User: How does a small helical protein hold on to a surface made largely of valines, alanines and aromatic rings, with polar side chains scattered around it? My target is a Rap1a immunity protein domain-containing protein, and I have a 77-residue minibinder for it.

Target: MKKLLAALLFAASAASAQVTGNTLLDNIESNEYMLKSHALGYITGIFQFTRGTAHCSPDGVTFGQARDVVHNYLKIEPKYRHLDGYVIVVVVFGATWPCKGQI

Starting binder: SEAIRRALLSNPEVMESFADVLEMYHDLTGAFSPGEVRLIRESRRDPELRRELVDYFLRSPLGGRLAEIVVSISEAQ

A model of the two together, with the target as the first chain:
């Protein structure tokens, strides 16, 4: 009984820890302020953390612009929405603003 | 690196994610040749081609960076 309940709690925790492209898209488009703010914080955190390494956006790019680039891609291309949200965001930024010496 | 290569070849889910990331990058940028795209797609169905895919793409800085992103996420979960 206790071990069965503990296993169910661990499984639920593991499932809820992953942000996918589907989850991220839903949060960007949500009418709930908290979900929208979470999505913006998620995207802008990755944008700032990976600047100069995974992407080389110009100084004038705003956080709203970074969110809009991710949002447009997720809306237009459903093929990869099942992937981890971090992977999608980093790949989109690197493709949009490649660093010198990439391809 | 040898650690990234081992992680990709030992975990089919990580390998599938790498193939997905390579195709996603190509869809966004047009970066890969038709032969490279064919290798990516055929490796999904042919385990012998998966080693060739990994060894081919890890030679390039781009392939290495994409592999590192995928492997780092799999290890964080």
């Amino acid at each position: 009984m206790k071990k069965l309940l503990a296993a169910l709690l661990f499984a639920a925790s593991a499932a809820s820890a992953q942000v996918t492209g589907n989850t991220l898209l839903d949060n960007i488009e949500s009418n709930e302020y908290m979900l929208k703010s979470h999505a913006l914080g998620y995207i802008t955190g990755i944008f700032q953390f990976t600047r100069g390494t995974a992407h080389c956006s110009p100084d004038g790019v705003t956080f709203g612009q970074a969110r809009d680039v991710v949002h447009n891609y997720l809306k237009i291309e459903p093929k990869y929405r099942h992937l981890d949200g971090y992977v999608i965001v980093v790949v989109v930024f690197g493709a949009t603003w490649p660093c010198k010496g990439q391809i | 690196s040898e650690a990234i290569r081992r992680a990709l070849l030992s975990n089919p889910e990580v390998m599938e994610s790498f193939a997905d990331v390579l195709e996603m990058y190509h869809d966004l940028t047009g970066a890969f040749s038709p032969g490279e795209v064919r290798l990516i797609r055929e490796s999904r169905r042919d385990p012998e081609l998966r080693r060739e895919l990994v060894d081919y793409f890890l030679r390039s800085p781009l392939g290495g960076r994409l592999a590192e992103i995928v492997v780092s996420i799999s290890e964080a979960q």

Advisor: It has to cover nonpolar surface without stranding polar groups away from water. This binder approaches with its second helix, which carries Met24, Tyr25 and Leu28, and its fifth, which carries Ile69 and Ile73. Every structure and binding verdict here comes from prediction, with nothing measured. Each mutant is compared with the incumbent, the best design so far.

User: Would leucine in place of the binder's Asp20 be worth keeping?

Advisor: No, predicted binding declines. Asp20, on the second helix, hydrogen-bonds to the target's His82 and rests against its Leu83. Leucine keeps the Leu83 contact but cannot make the hydrogen bond, which suggests that this spot prefers a polar group.

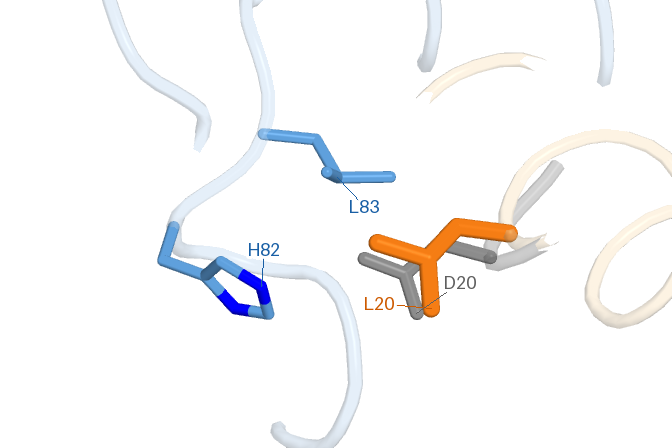
Leucine in place of Asp20 beside target His82 and Leu83, with the old side chain gray, the new one orange and target residues blue. The close-ups each come from a single predicted structure, whose polar contacts are dashed; some don't hold up in repeat predictions, and the text doesn't count them.

User: Is the mutant with isoleucine in place of Met24 going to bind worse?

Advisor: Yes, worse in the prediction. Met24 nestles among the target's Tyr73, Tyr80, Ile88 and Val91. Isoleucine reaches the same residues, but a backbone hydrogen bond to Tyr80 disappears and the binder shifts. Branching close to the backbone may fit less easily than methionine's flexible chain.

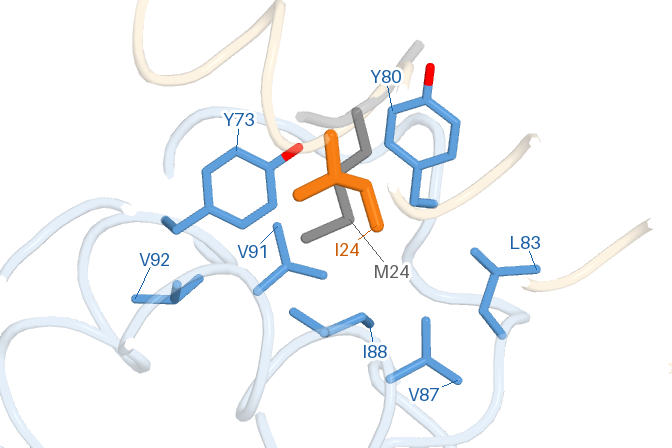
Isoleucine in place of Met24, with target Tyr73, Tyr80, Ile88 and Val91.

User: What would you expect from glutamate in place of Leu66?

Advisor: Probably weaker binding. Both side chains at this fifth-helix position only graze the target's Val91, while the binder's Ile69 loses target Val87 and its Asp20 loses the His82 bond. A charge beside nonpolar surface may be costly even with little direct contact.

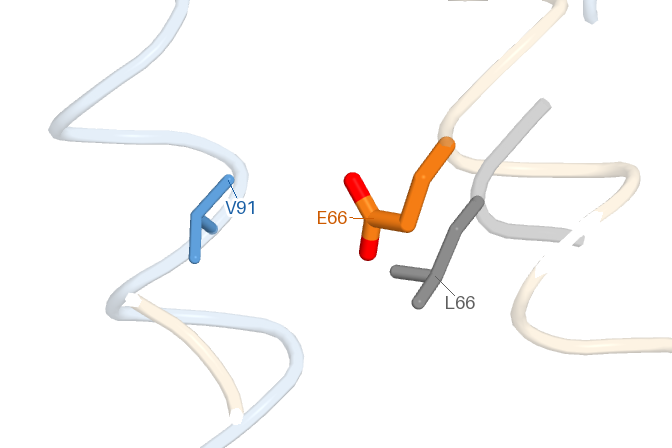
Glutamate in place of Leu66, near target Val91.

User: Does aspartate in place of Glu48 improve recognition of the target?

Advisor: No, predicted recognition is essentially unaffected. The position lies on the binder's fourth helix, where neither acid makes lasting contact with the target.

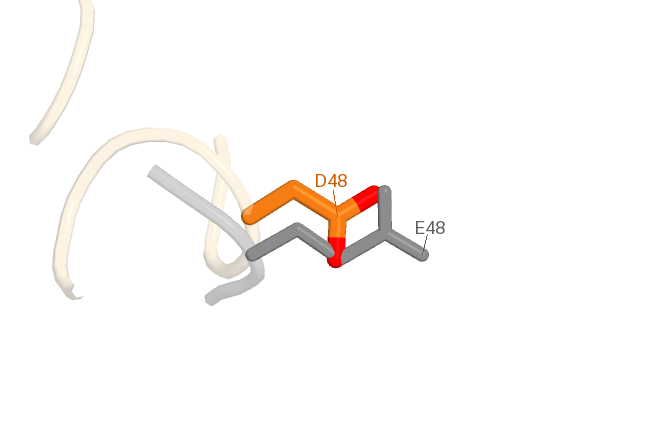
Aspartate in place of Glu48, with no target residue close enough to draw.

User: Does alanine in place of Val21 weaken or strengthen the grip?

Advisor: It strengthens the predicted grip greatly, and this mutant becomes the incumbent. Either side chain only brushes the target's Val87 and Val91, so the changes show up elsewhere. Target Gln102 trades its contact with the binder's Arg65 for one with Pro61, a hydrogen bond with Tyr25 and a backbone hydrogen bond with Leu62. The Asp20 bond to target His82 is lost. The smaller residue plausibly lets the second helix seat better.

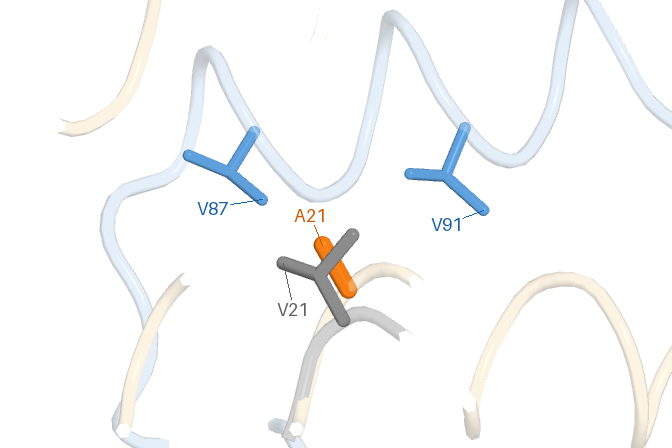
Alanine in place of Val21, facing target Val87 and Val91.

User: Is valine in place of Leu62 a gain or a loss?

Advisor: A large predicted loss. Leu62, on the fifth helix, lies against the target's Gln102 and Ile103. Valine still touches both, but the backbone hydrogen bond to Gln102 goes, as does the one from the binder's Tyr25. This arrangement at the target's tail seems to depend on leucine's shape.

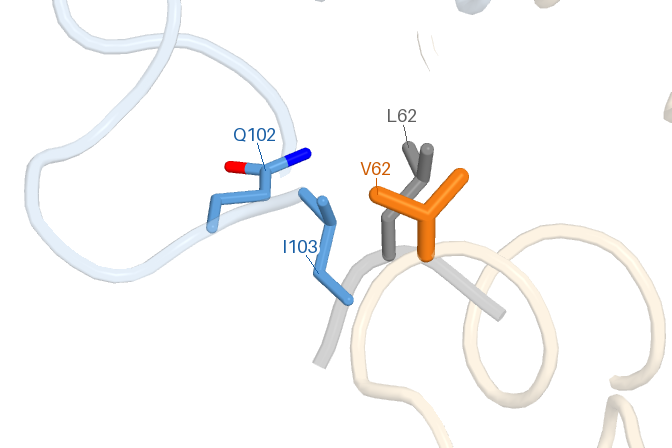
Valine in place of Leu62, with target Gln102 and Ile103.

User: Would phenylalanine in place of Met24 be worth adopting?

Advisor: No, modelled binding declines. The ring retains the target's Tyr80, Ile88 and Val91 and reaches Val92, but gives up Tyr73. A rigid, flat group apparently cannot follow this pocket as methionine does.

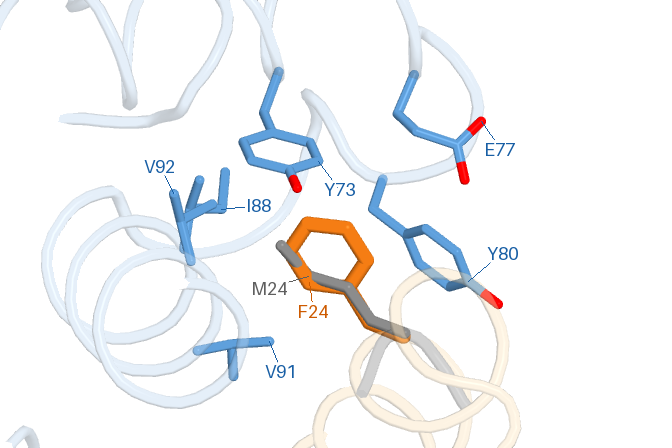
Phenylalanine in place of Met24, among target Tyr73, Tyr80, Ile88, Val91 and Val92.

User: Will leucine in place of Met24 bind worse?

Advisor: Yes, it is predicted to. Leucine keeps methionine's partners, yet the binder's Asp27 loses its salt bridge to target Lys79, and Tyr25 its bond to target Gln102. With isoleucine and phenylalanine also falling short, the pocket seems to want a slender, unbranched chain.

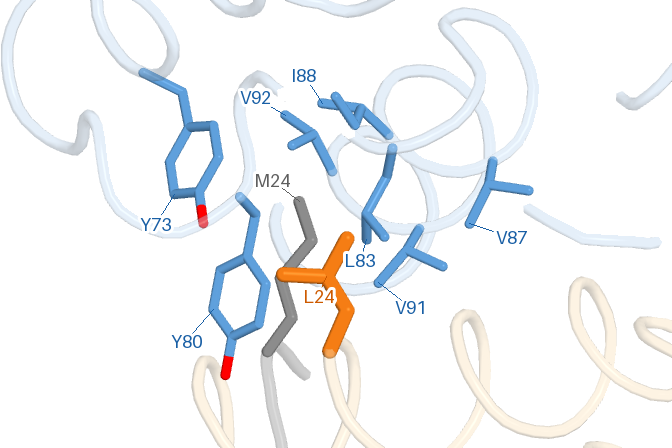
Leucine in place of Met24, among target Tyr73, Tyr80, Ile88 and Val91.

User: What should tyrosine in place of Gln77 do to binding?

Advisor: Probably weaken it. In the incumbent, this last residue of the binder hydrogen-bonds to the target's Gln18. Tyrosine drops that bond and only skims target Asp84, so the ring appears to offer little in exchange.

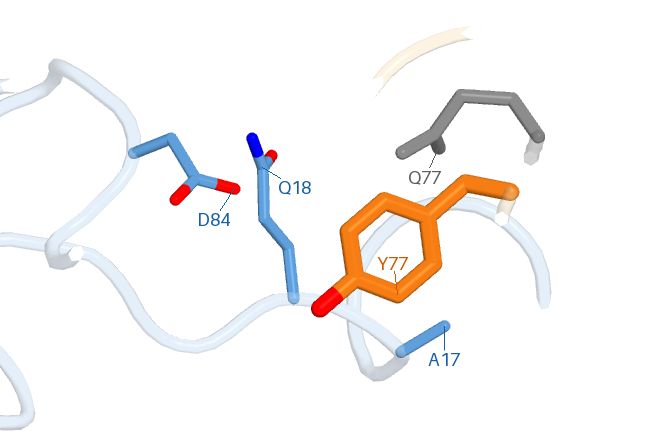
Tyrosine in place of Gln77, near target Gln18 and Asp84.

User: Does tryptophan in place of Thr29 give better recognition?

Advisor: No, predicted recognition worsens sharply. Thr29, on the second helix, sits against the target's Ala95. Tryptophan also reaches Pro98, but the binder shifts, its Tyr25 leaving target Ala95 and its Leu28 leaving target Val92. The bulky ring may lever its neighbours out of position.

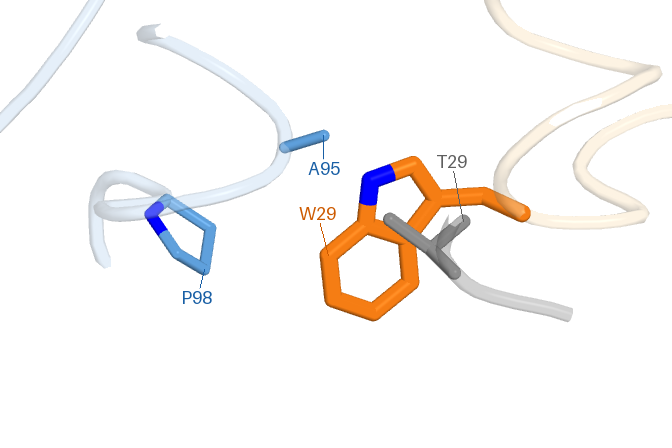
Tryptophan in place of Thr29, with target Ala95 and Pro98.

User: Does serine in place of Arg65 loosen or tighten the grip?

Advisor: Neither; the computed grip is about the same, so arginine stays. From the fifth helix, Arg65 lies along the target's Thr53 and Ala54 and hydrogen-bonds to the Thr53 backbone. Serine loses the packing, keeps that bond and adds one to target Gln102, while the binder's Tyr25 loses its own. The exchanges may roughly cancel.

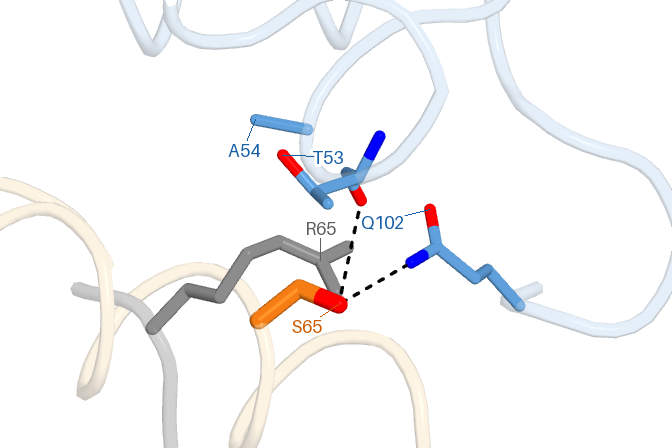
Serine in place of Arg65, with target Thr53, Ala54 and Gln102.

User: Is glutamine in place of Ala21 a gain or a loss?

Advisor: Seemingly a heavy loss, going by the prediction. Glutamine presses on the target's Val87 and Val91, which alanine hardly reaches, but it brings bulk and a polar amide to a nonpolar patch. Alanine outranks both valine and glutamine, so small size is probably what counts here.

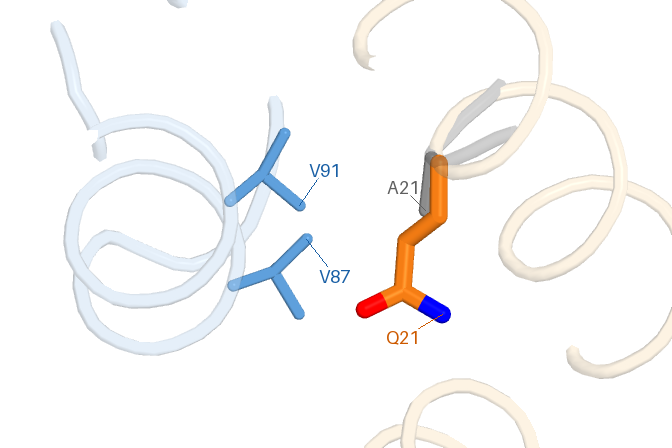
Glutamine in place of Ala21, against target Val87 and Val91.

User: If tyrosine went in place of Leu28, would it be worth keeping?

Advisor: No, binding is expected to decline. Both second-helix side chains meet the target's Tyr73, Val92 and Ala95, so the contacts do not explain the drop. The larger ring or its hydroxyl may sit awkwardly there.

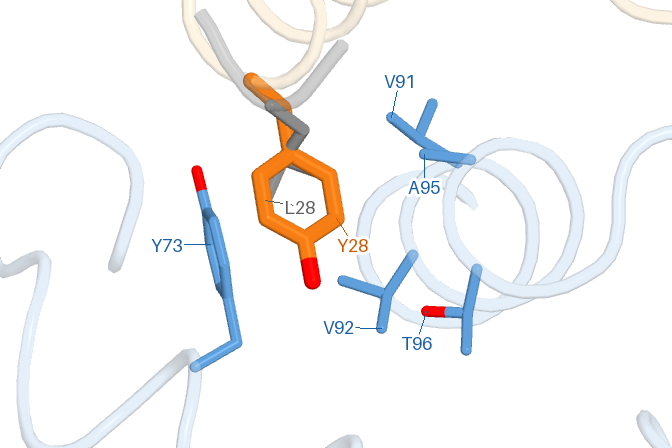
Tyrosine in place of Leu28, with target Tyr73, Val92 and Ala95.

User: Is the mutant with valine in place of Asp20 going to bind worse?

Advisor: Yes, worse in the model. Valine touches the target's Tyr80 and Leu83 just as aspartate now does, though the binder's Tyr25 loses its bond to target Gln102. The incumbent already lacks the His82 bond, so that cannot be the reason. Along with leucine, this points to a broader preference for a polar or acidic residue.

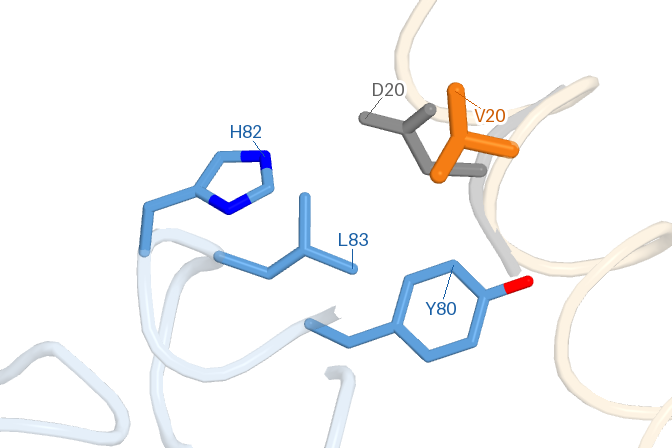
Valine in place of Asp20, near target Tyr80, His82 and Leu83.

User: What would you expect alanine in place of Ile69 to do?

Advisor: Probably strengthen binding, which makes this mutant the incumbent, with Ala21 carried along. Ile69 spans the target's Tyr86, Val87 and Val90, whereas alanine keeps only Val90. The binder shifts: its Ser17 hydrogen-bonds to target Tyr86 and its Tyr25 reaches target Gly94, while the bonds from Tyr25 and Leu62 to target Gln102 are lost. Isoleucine may have been propping the fifth helix away from a better fit.

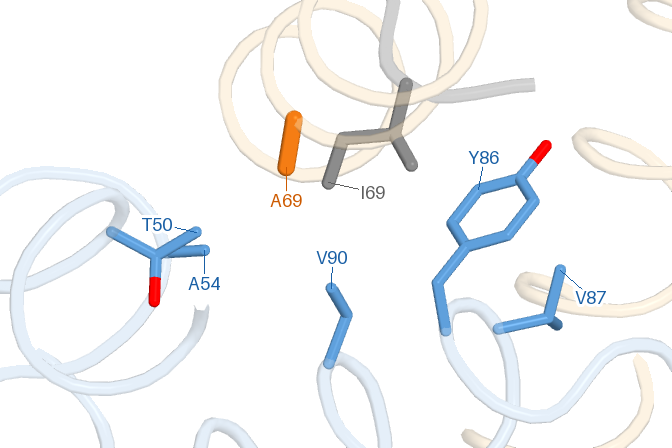
Alanine in place of Ile69, with target Tyr86, Val87 and Val90.

User: On this incumbent, does valine in place of Leu62 improve recognition?

Advisor: No, computed recognition is about unchanged, and leucine stays. Leu62 now has no stable contact with the target, and valine merely picks up target Gln102. The earlier penalty came with breaking a backbone hydrogen bond that this incumbent does not have, which may be why the same mutation is now tolerated.

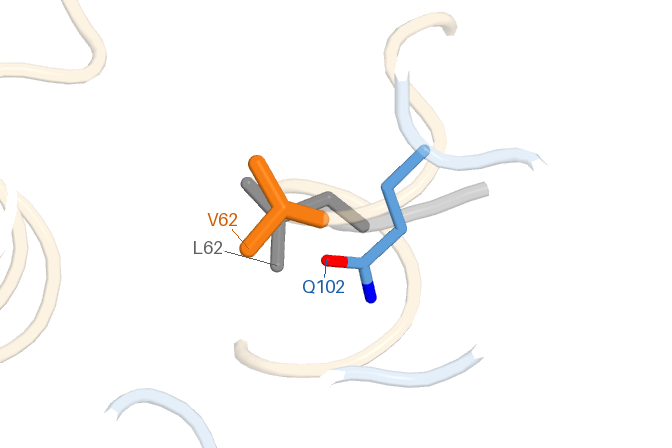
Valine in place of Leu62, beside target Gln102.

User: Does glutamate in place of Ser17 weaken or strengthen the grip?

Advisor: It weakens the modelled grip. Glutamate preserves this second-helix position's hydrogen bond to the target's Tyr86 and adds packing against Tyr86 and Val87. It also puts a negative charge close to target Asp84, and that repulsion likely outweighs the extra contact.

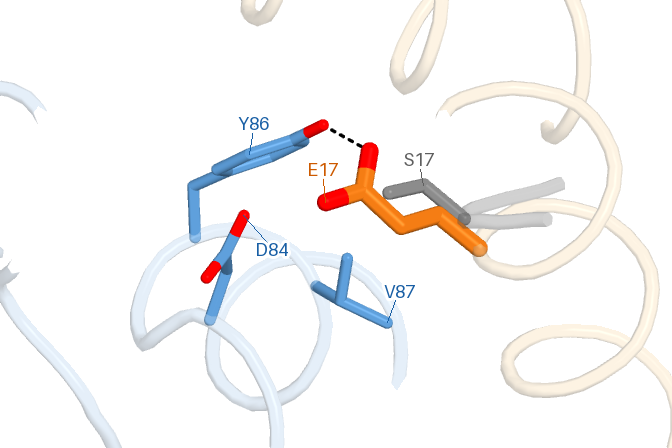
Glutamate in place of Ser17, with target Asp84, Tyr86 and Val87.

User: Is alanine in place of Ser72 a gain or a loss?

Advisor: Seemingly a wash for predicted binding, so serine remains. Both small side chains lie against the target's Phe49 from the fifth helix, and the hydroxyl appears to matter little.

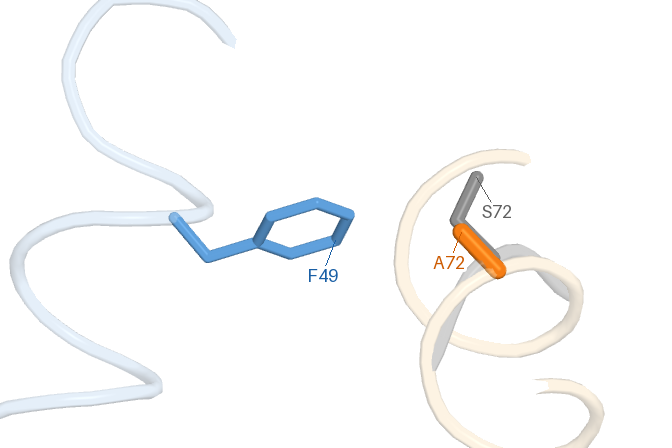
Alanine in place of Ser72, against target Phe49.

User: Would isoleucine in place of Leu66 be worth keeping?

Advisor: Not especially; predicted binding barely changes. Leucine now just skims the target's Val90, and isoleucine makes no persistent contact. Unlike glutamate earlier, it keeps the position nonpolar, which may be enough.

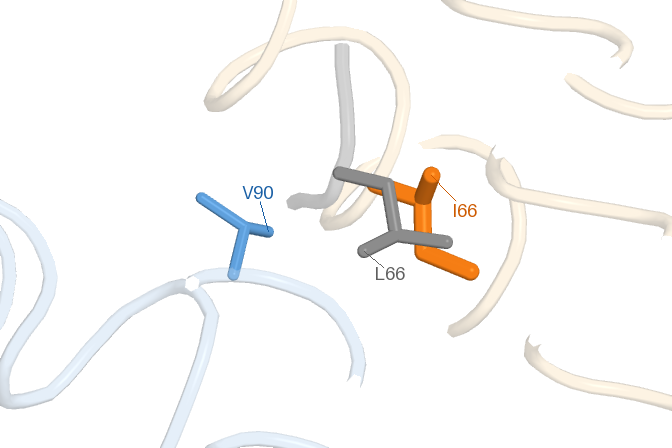
Isoleucine in place of Leu66, near target Val90.

User: Which design comes out best?

Advisor: The one with alanine in place of both Val21 and Ile69. It is predicted to bind far better than the starting binder, with a confidently modelled interface.

Final binder: SEAIRRALLSNPEVMESFADALEMYHDLTGAFSPGEVRLIRESRRDPELRRELVDYFLRSPLGGRLAEAVVSISEAQ

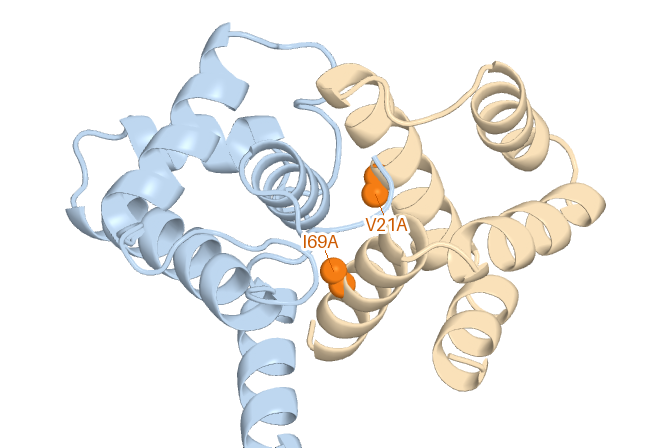
The whole final complex, with the target pale blue, the binder pale orange and the side chains that differ from the start as orange spheres.

User: What does this target want from a binder?

Advisor: The predictions favor a close-fitting nonpolar centre. On the binder's second helix, that means flexible Met24 among target Tyr73, Tyr80, Ile88 and Val91, with Tyr25, Leu28 and a modest Thr29 around target Ala95. On the fifth, Val70, Ser72 and Ile73 together cover target Ile46, Phe49 and Tyr86. Binder positions 21 and 69 do best as alanine, apparently leaving room for the target's valines.

Around that centre, they favor the binder's polar residues: neutral Ser17 bonded to target Tyr86, Asp27 paired with target Lys79 and Tyr80, Asp20 by target Leu83, and Gln77 at the end of the chain. Binder positions 48, 65 and 72 tolerate the substitutions tried, while the tolerance of 62 depends on how the binder sits.

They disfavor bulk at binder positions 21, 28 and 29, branching or a ring at 24, nonpolar replacements at 20, and glutamate at 17 or 66. Touching more of this target does not by itself improve predicted binding, and both gains come from making a side chain smaller.